# Side-chain swaps in a minibinder against a Glossina vitellogenin domain-containing protein

The target is a vitellogenin domain-containing protein from Glossina, possibly a single domain of it.

Target sequence: MKAIFVLQVMLITILTKEMKGMVHIHREKSWAYEILEIEHTTSDDELVKVNLKAQHFNRTTLGISGTVDLRYEFSEETMLEMSVLRSASGNADSYQLLPYRIPRMQIYDFLDTFYDAIFKDIKSCSNFPVIETKARDYKFCKVIYFEKCVFTNDLMPNYMPEGYYKALVVISGETDWSLTVLYRAYTVSS

Starting binder sequence: SLRIEIEKLAFELALGQTTDPVRKKEIVERLRKLIAEFNSDPDNKYKFIIGEPNNGLFYIIIKKA

Backbone model:
């Protein structure tokens, strides 16, 4: 999720220029980023398998492609937590927790709160449920695919100091699994 | 912008750019004032909420207004 946020400003700006006259978007961010690695863990491959990567739309724009094969349905016991860490040097022992976090919360509550901020722009590139009511009314137990998806960036900070970042999503309950996106942020100078 | 000022102060606090307790209190107080001003603007789509400390860490949640 958080690394997915980092791609959105650049893509929205480029798509707006290519789709001239359709959307007028203010560019509020003075930084850009490059995804270096997408990692995942799972306690049970029979319940969830993740295969995600960054994939270029063009030489300056990245989307996320791949699948999350979710072989169990979310429930009231499914919890989600998000955090971001930063290292100025990239050394593994120098990462520090940033203030941009989502404390552990029930996944349906997470989706009801943050769907518009994260997922509203992926309707055409994904089969992720389009949540218009309550998240618990929808089914997530399927192979969820993404094809060069650029996620919504409403939660992305406008200020992002240069450095290396780890965006970590942890989901627990039926099984424990995680997604970690390693990226580098840098200042876009004029 | 006011959002950028809030974000810079939050980064300074989180990255440990100061160990002085007096300066930390000054940053927190300034954050509260800036957040209150930001949240009072009806044109903003989101507002900042200062989250409860977790192991002494200070964090900010953005919520839909």
């Amino acid at each position: 999720m958080k690394a997915i946020f980092v791609l959105q400003v650049m893509l929205i700006t480029i798509l707006t220029k290519e789709m001239k006259g359709m959307v007028h978007i203010h560019r509020e961010k003075s930084w850009a980023y490059e995804i270096l690695e997408i990692e995942h863990t799972t306690s049970d491959d029979e319940l969830v398998k993740v295969n995600l990567k960054a994939q270029h739309f063009n030489r300056t724009t990245l989307g996320i492609s791949g699948t999350v094969d979710l072989r169990y349905e979310f429930s009231e016991e499914t919890m989600l937590e998000m955090s971001v860490l930063r290292s100025a040097s990239g050394n593994a022992d120098s990462y520090q927790l940033l203030p941009y976090r989502i404390p552990r919360m029930q996944i349906y509550d997470f989706l009801d709160t943050f769907y518009d901020a994260i997922f509203k722009d992926i309707k055409s590139c994904s089969n992720f449920p389009v949540i218009e009511t309550k998240a618990r009314d929808y089914k997530f137990c399927k192979v969820i695919y993404f094809e060069k998806c650029v996620f919504t960036n409403d939660l992305m900070p406008n200020y992002m100091p240069e450095g290396y970042y780890k965006a970590l999503v942890v989901i627990s309950g039926e099984t424990d699994w995680s997604l970690t996106v390693l990226y580098r942020a840098y200042t876009v100078s004029s | 912008s006011l959002r950028i000022e809030i974000e810079k102060l939050a980064f300074e606090l989180a990255l440990g750019q100061t160990t002085d307790p007096v300066r930390k209190k000054e940053i927190v107080e300034r954050l509260r004032k800036l957040i209150a001003e930001f949240n009072s603007d009806p044109d903003n789509k989101y507002k900042f909420i200062i989250g409860e400390p977790n192991n002494g860490l200070f964090y900010i949640i953005i919520k839909k207004a």

Every structure and effect described here is computed rather than measured, and rests on how a structure prediction model rates the interface.

1. The first swap is F11L, in the binder's first helix, where the phenylalanine lies against target residues L98, Y100, Y159 and P161. The variant scores below the starting design, which remains the incumbent, the best design so far. The model cannot place the variant reliably on the target. Leucine keeps the hydrophobic character, so the likely loss is the broad, flat ring, which suits a patch lined with tyrosines and proline.

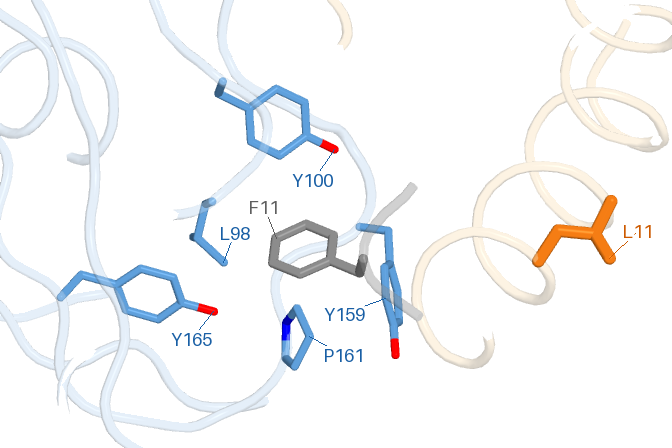
F11L is overlaid on the starting pose beside target L98, Y100, Y159 and P161, with the old side chain gray, the new one orange and target residues blue. Throughout, dashed lines are the polar contacts of just the one model drawn; the text counts only contacts that most of the models share.

2. I62V shortens a side chain on the binder's second strand that touches target L155. This design scores above the incumbent and replaces it. The valine meets target F114, and the whole pose shifts: binder F58 reaches target R101 and P103, while binder I60 loses a backbone hydrogen bond to target P99. Removing one carbon may let the strand settle differently while keeping the β-branched shape that suits strands.

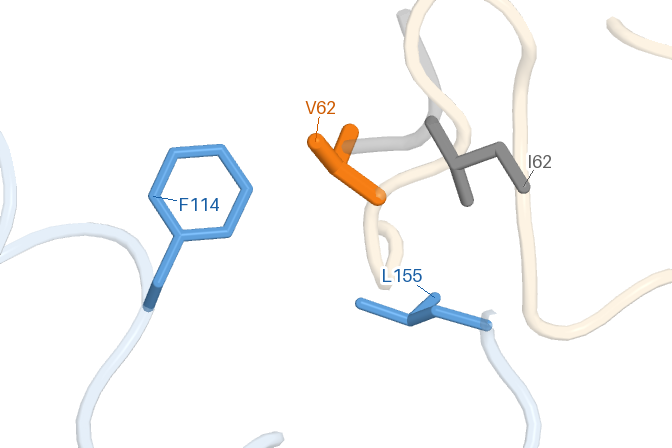
I62V is shown with target F114 and L155.

3. This round combines E7L and V62D. Binder E7 rests against target P157 and N158 and hydrogen bonds to the backbone of N158 and Y159, while binder V62 touches target F114. The pair scores below the incumbent and yields no dependable pose. Either swap could be responsible, since leucine cannot make the glutamate's hydrogen bonds and aspartate brings a charge to a nonpolar contact.

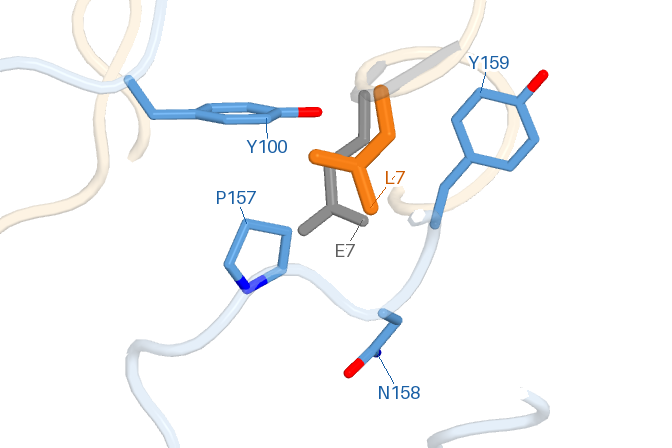
E7L is overlaid on the incumbent's pose near target Y100, P157, N158 and Y159.

4. A14G removes the methyl group with which the binder's first helix touches target L98 and P99. The score falls far below the incumbent's, and the binder's placement becomes uncertain. Glycine gives up a small hydrophobic contact and tends to loosen a helix. This version of the binder may have too little other support nearby to absorb that cost.

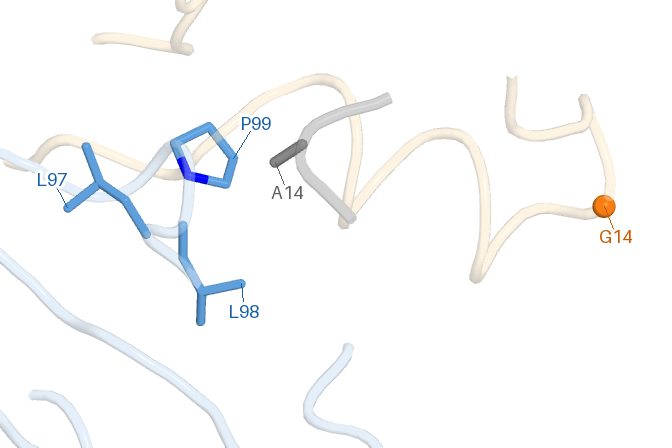
A14G is overlaid on the incumbent's pose beside target L97, L98 and P99.

5. E7D and P53D come together. Binder E7 holds the target loop from P157 to Y159, whereas P53, on the binder's first strand, has no steady partner on the target. The result scores far above the incumbent, and both swaps are carried forward. Binder D7 keeps the hydrogen bonds to the loop's backbone and adds one to target Y100, and binder D53 forms a salt bridge with target R101. Along the helix, binder L13 takes over contact with target P99 from binder A10 and A14. Either new polar interaction could explain the gain, and this round alone cannot separate them.

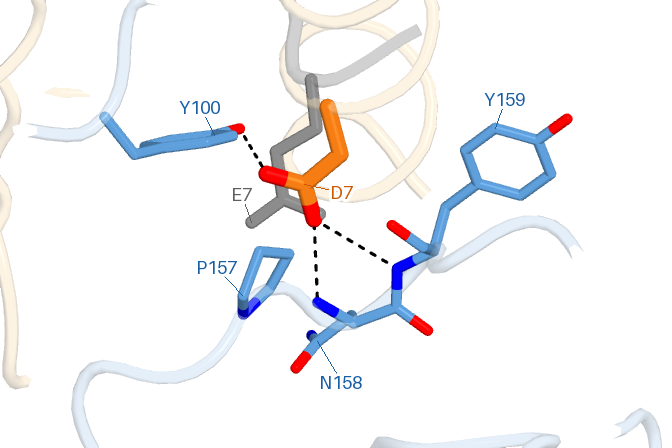
E7D is shown among target Y100, P157, N158 and Y159.

6. A10I enlarges a binder helix residue that touches target Y100. Scoring above the incumbent, the variant takes its place. The isoleucine spans both P99 and Y100 of the target, and binder A14 regains its contact with P99, although binder I60 loses contact with Y100. The larger side chain probably fills space that alanine leaves open against this loop.

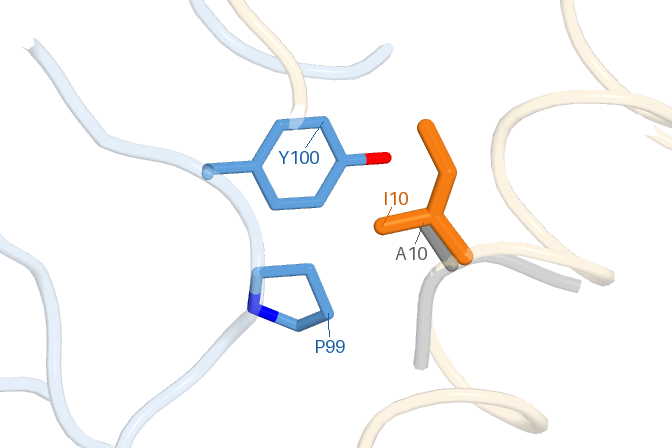
A10I is shown with target P99 and Y100.

7. The next pair is R3L and V62L. Binder R3 lies against target N158 and hydrogen bonds to the backbone of target D154 and M156, despite sitting near the like charge of target K29. Binder V62 by now touches target Y100 and L155. The variant scores far below the incumbent. Binder L3 keeps only the N158 contact, and L62 merely grazes target F114, D154 and L155. The strand pairing also changes, with target R101 making backbone hydrogen bonds to binder L57 and F58 in place of I60. The lost arginine bonds, a poorer fit of leucine on the strand, or both may account for the drop.

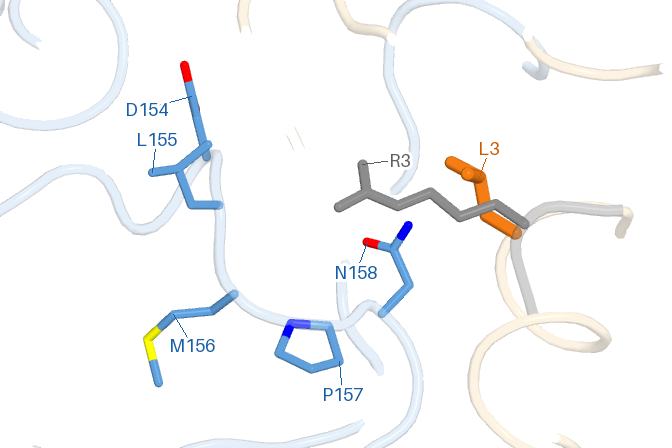
R3L is shown beside the target loop from D154 to N158.

8. D7E is paired with K8I. Binder D7 hydrogen bonds to target Y100 and the backbone of N158 and Y159, and binder K8 lies along target Y159. Together the swaps score far below the incumbent, leaving no trustworthy pose to inspect. A lysine's flexible chain can lie across an aromatic ring in a way that branched isoleucine may not reproduce, but the longer acid is also a possible cause on this evidence.

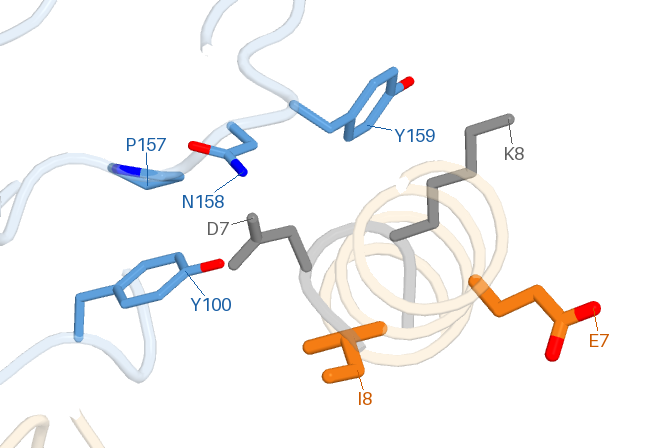
D7E and K8I are overlaid on the incumbent's pose near target Y100, P157, N158 and Y159.

9. D7E is now made alone, changing the same aspartate that bonds to target Y100, N158 and Y159. It scores about level with the incumbent, which stays. Glutamate keeps the hydrogen bonds to the backbone of target N158 and Y159 but lacks the one to Y100, so that bond appears dispensable. The comparison points to K8I as the main liability in round 8. It also suggests that P53D supplies much of the gain in round 5, although the surrounding sequence differs slightly.

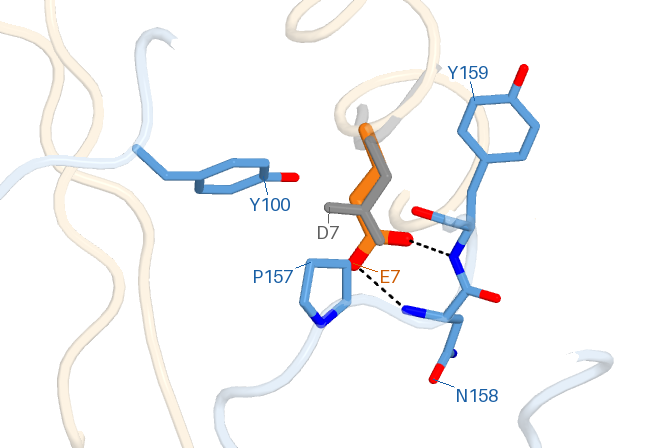
D7E is shown with target Y100, P157, N158 and Y159.

10. D7N puts a neutral amide of nearly the same shape in place of the aspartate that engages target Y100 and the loop backbone. The variant scores below the incumbent. Asparagine hydrogen bonds to target Y100 and N158 and touches P157, but the aspartate's hold on the backbone of N158 and Y159 is gone. A carboxylate accepts hydrogen bonds through both oxygens, which probably explains why either acid suits this loop better than the amide.

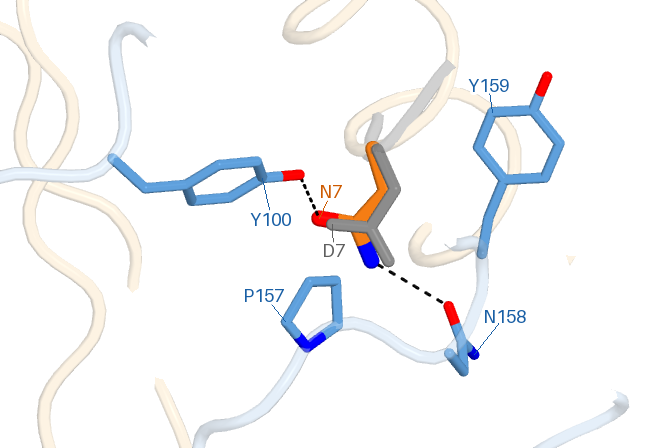
D7N is shown among target Y100, P157, N158 and Y159.

11. R3N and D7W alter two binder residues that bond to the target's backbone, R3 at D154 and M156, and D7 at N158 and Y159. This design scores far below the incumbent, and the model settles on no clear arrangement. Asparagine may be too short to reach the arginine's partners, and tryptophan puts a bulky ring where an acid fits. The share of each is unknown.

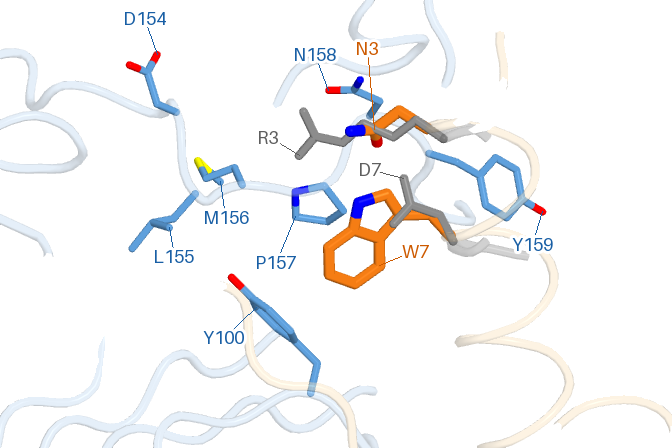
D7W and R3N are shown with target Y100 and the loop from D154 to Y159.

12. R3L, D7K, D53N and F58M are made at once. Binder R3 and D7 hold the target loop between D154 and Y159, binder D53 pairs with target R101, and binder F58 only brushes target P99 and R101. The combination lands far below the incumbent, without a reliable pose. Removing the arginine, reversing one acid's charge and neutralizing another plausibly undoes several polar attachments, though no single swap can be blamed.

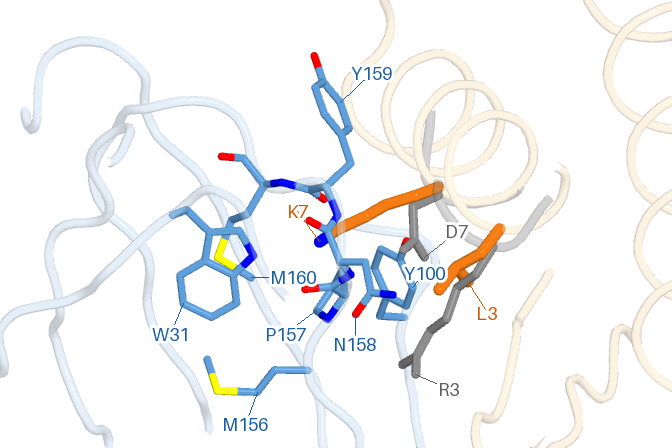
D7K and R3L are overlaid on the incumbent's pose near target W31, Y100 and M156 to M160.

13. This round brings D7P, K8R, L57A and I60V. Binder D7 and K8 meet the target loop around Y159, binder L57 lightly touches target R101, and binder I60 pairs backbone to backbone with target P99 and R101. The variant scores far below the incumbent and cannot be placed with confidence. Proline is a reasonable suspect because it removes the carboxylate and tends to disrupt a helix, but the other swaps may contribute.

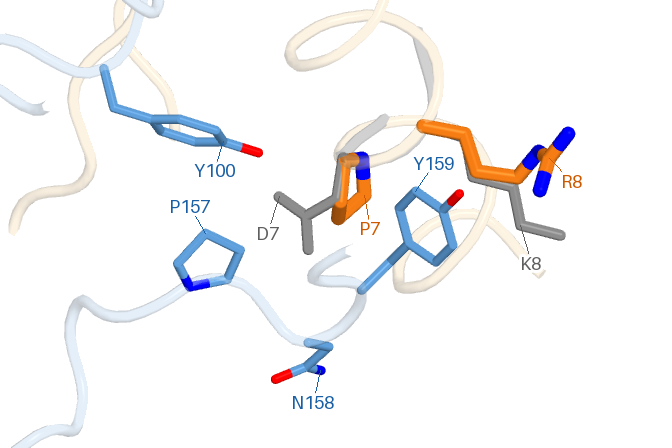
D7P and K8R are overlaid on the incumbent's pose beside target Y100, P157, N158 and Y159.

14. The swaps here are D7E, A14G, G16V and Y46I. Binder D7 bonds to target Y100, N158 and Y159, and binder A14 touches target L98 and P99. Binder G16 has no lasting target contact, while binder Y46 lies against target D154 and L155 and hydrogen bonds to D154. The design scores above the incumbent, and all four swaps are kept. Binder E7 preserves the bonds to the loop's backbone, G14 and I46 make only glancing contacts, and V16 makes no steady one. Elsewhere, binder K64 gains a salt bridge to target D154 and a contact with A117, while approaching the like charge of target K120. Removing the tyrosine may free D154 for that bridge. The contacts do not explain why G14 is tolerated here and not in round 4, though binder I10 and L13 may now give enough support at target P99.

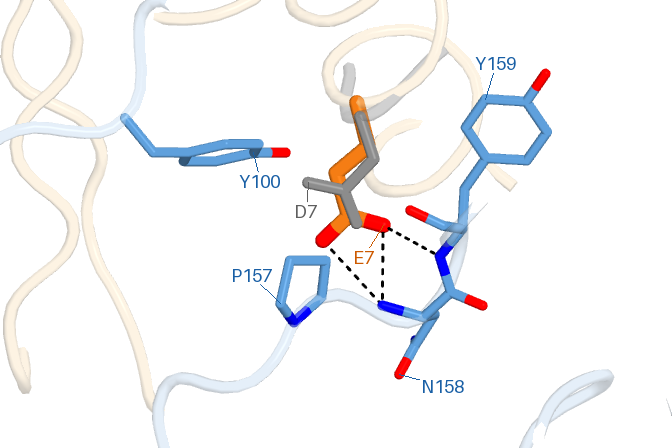
D7E is shown beside target Y100, P157, N158 and Y159.

15. Y59E and V62I both change the binder's second strand, where Y59 lies against target R101 and P103 and V62 against target Y100 and L155. The pair scores below the incumbent. Binder E59 forms a salt bridge with target R101 but does not touch P103, and binder D53 loses its own bridge to R101. Binder I62 keeps the valine's partners. The new acid seems to trade one salt bridge for another at the cost of an aromatic contact, although round 2 suggests that isoleucine could also contribute.

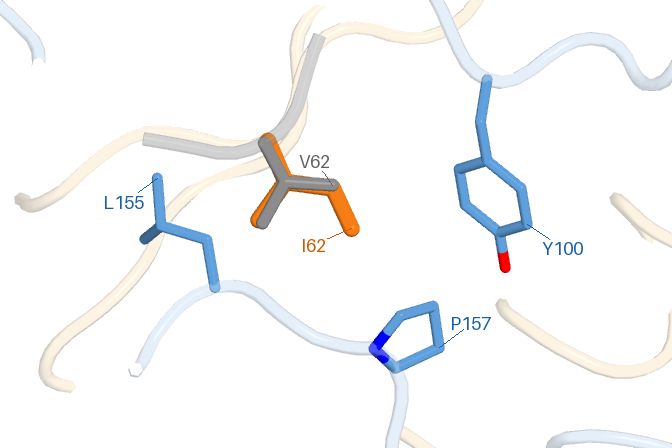
V62I is shown with target Y100, L155 and P157.

The best design of the series is the one from round 14. It differs from the start by A10I, A14G, G16V, Y46I, P53D and I62V, with position 7 back at glutamate. It scores far above the start, and its interface is predicted with confidence.

Final binder sequence: SLRIEIEKLIFELGLVQTTDPVRKKEIVERLRKLIAEFNSDPDNKIKFIIGEDNNGLFYIIVKKA

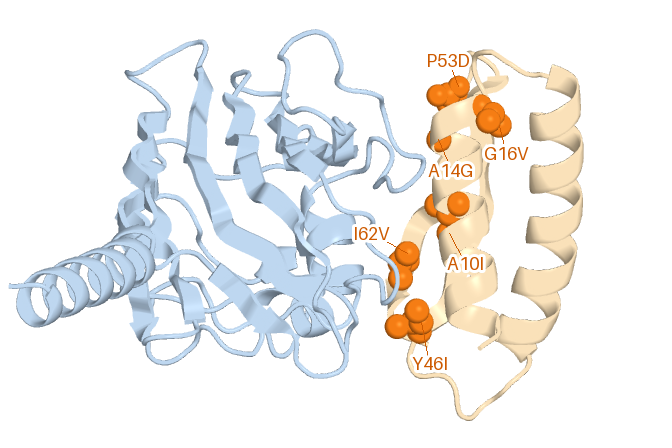
The final complex shows the target in pale blue and the binder in pale orange, with side chains that differ from the start as orange spheres.

The predictions favor a binder that engages two target loops, one around L98 to P103 and the other from D154 to P161. On the binder's helix, they favor an acid at position 7, either aspartate or glutamate, to hydrogen bond with the backbone of target N158 and Y159. Phenylalanine is preferred to leucine at 11, against target L98, Y159 and P161, and isoleucine to alanine at 10, against target P99 and Y100. Binder K8 appears worth keeping beside target Y159. So does binder R3, which bonds to the backbone of target M156, although it is only ever changed alongside other residues.

On the binder's strands, the modelled interface favors an aspartate at 53 to pair with target R101 and a compact valine at 62 against target Y100 and L155. The best design also has backbone pairing from binder I60 to target P99 and R101, a tyrosine at 59 against target R101 and P103, and salt bridges from binder K64 to target D116 and D154.

Every variant without an acid at binder position 7 scores below its incumbent, which makes that the clearest change to avoid. With less certainty, the predictions disfavor isoleucine at 8, a larger or charged residue at 62, and a second acid competing for target R101. Glycine at binder position 14 depends on its setting: it is very costly alone in an early design yet present in the best one, so it needs checking in each new sequence.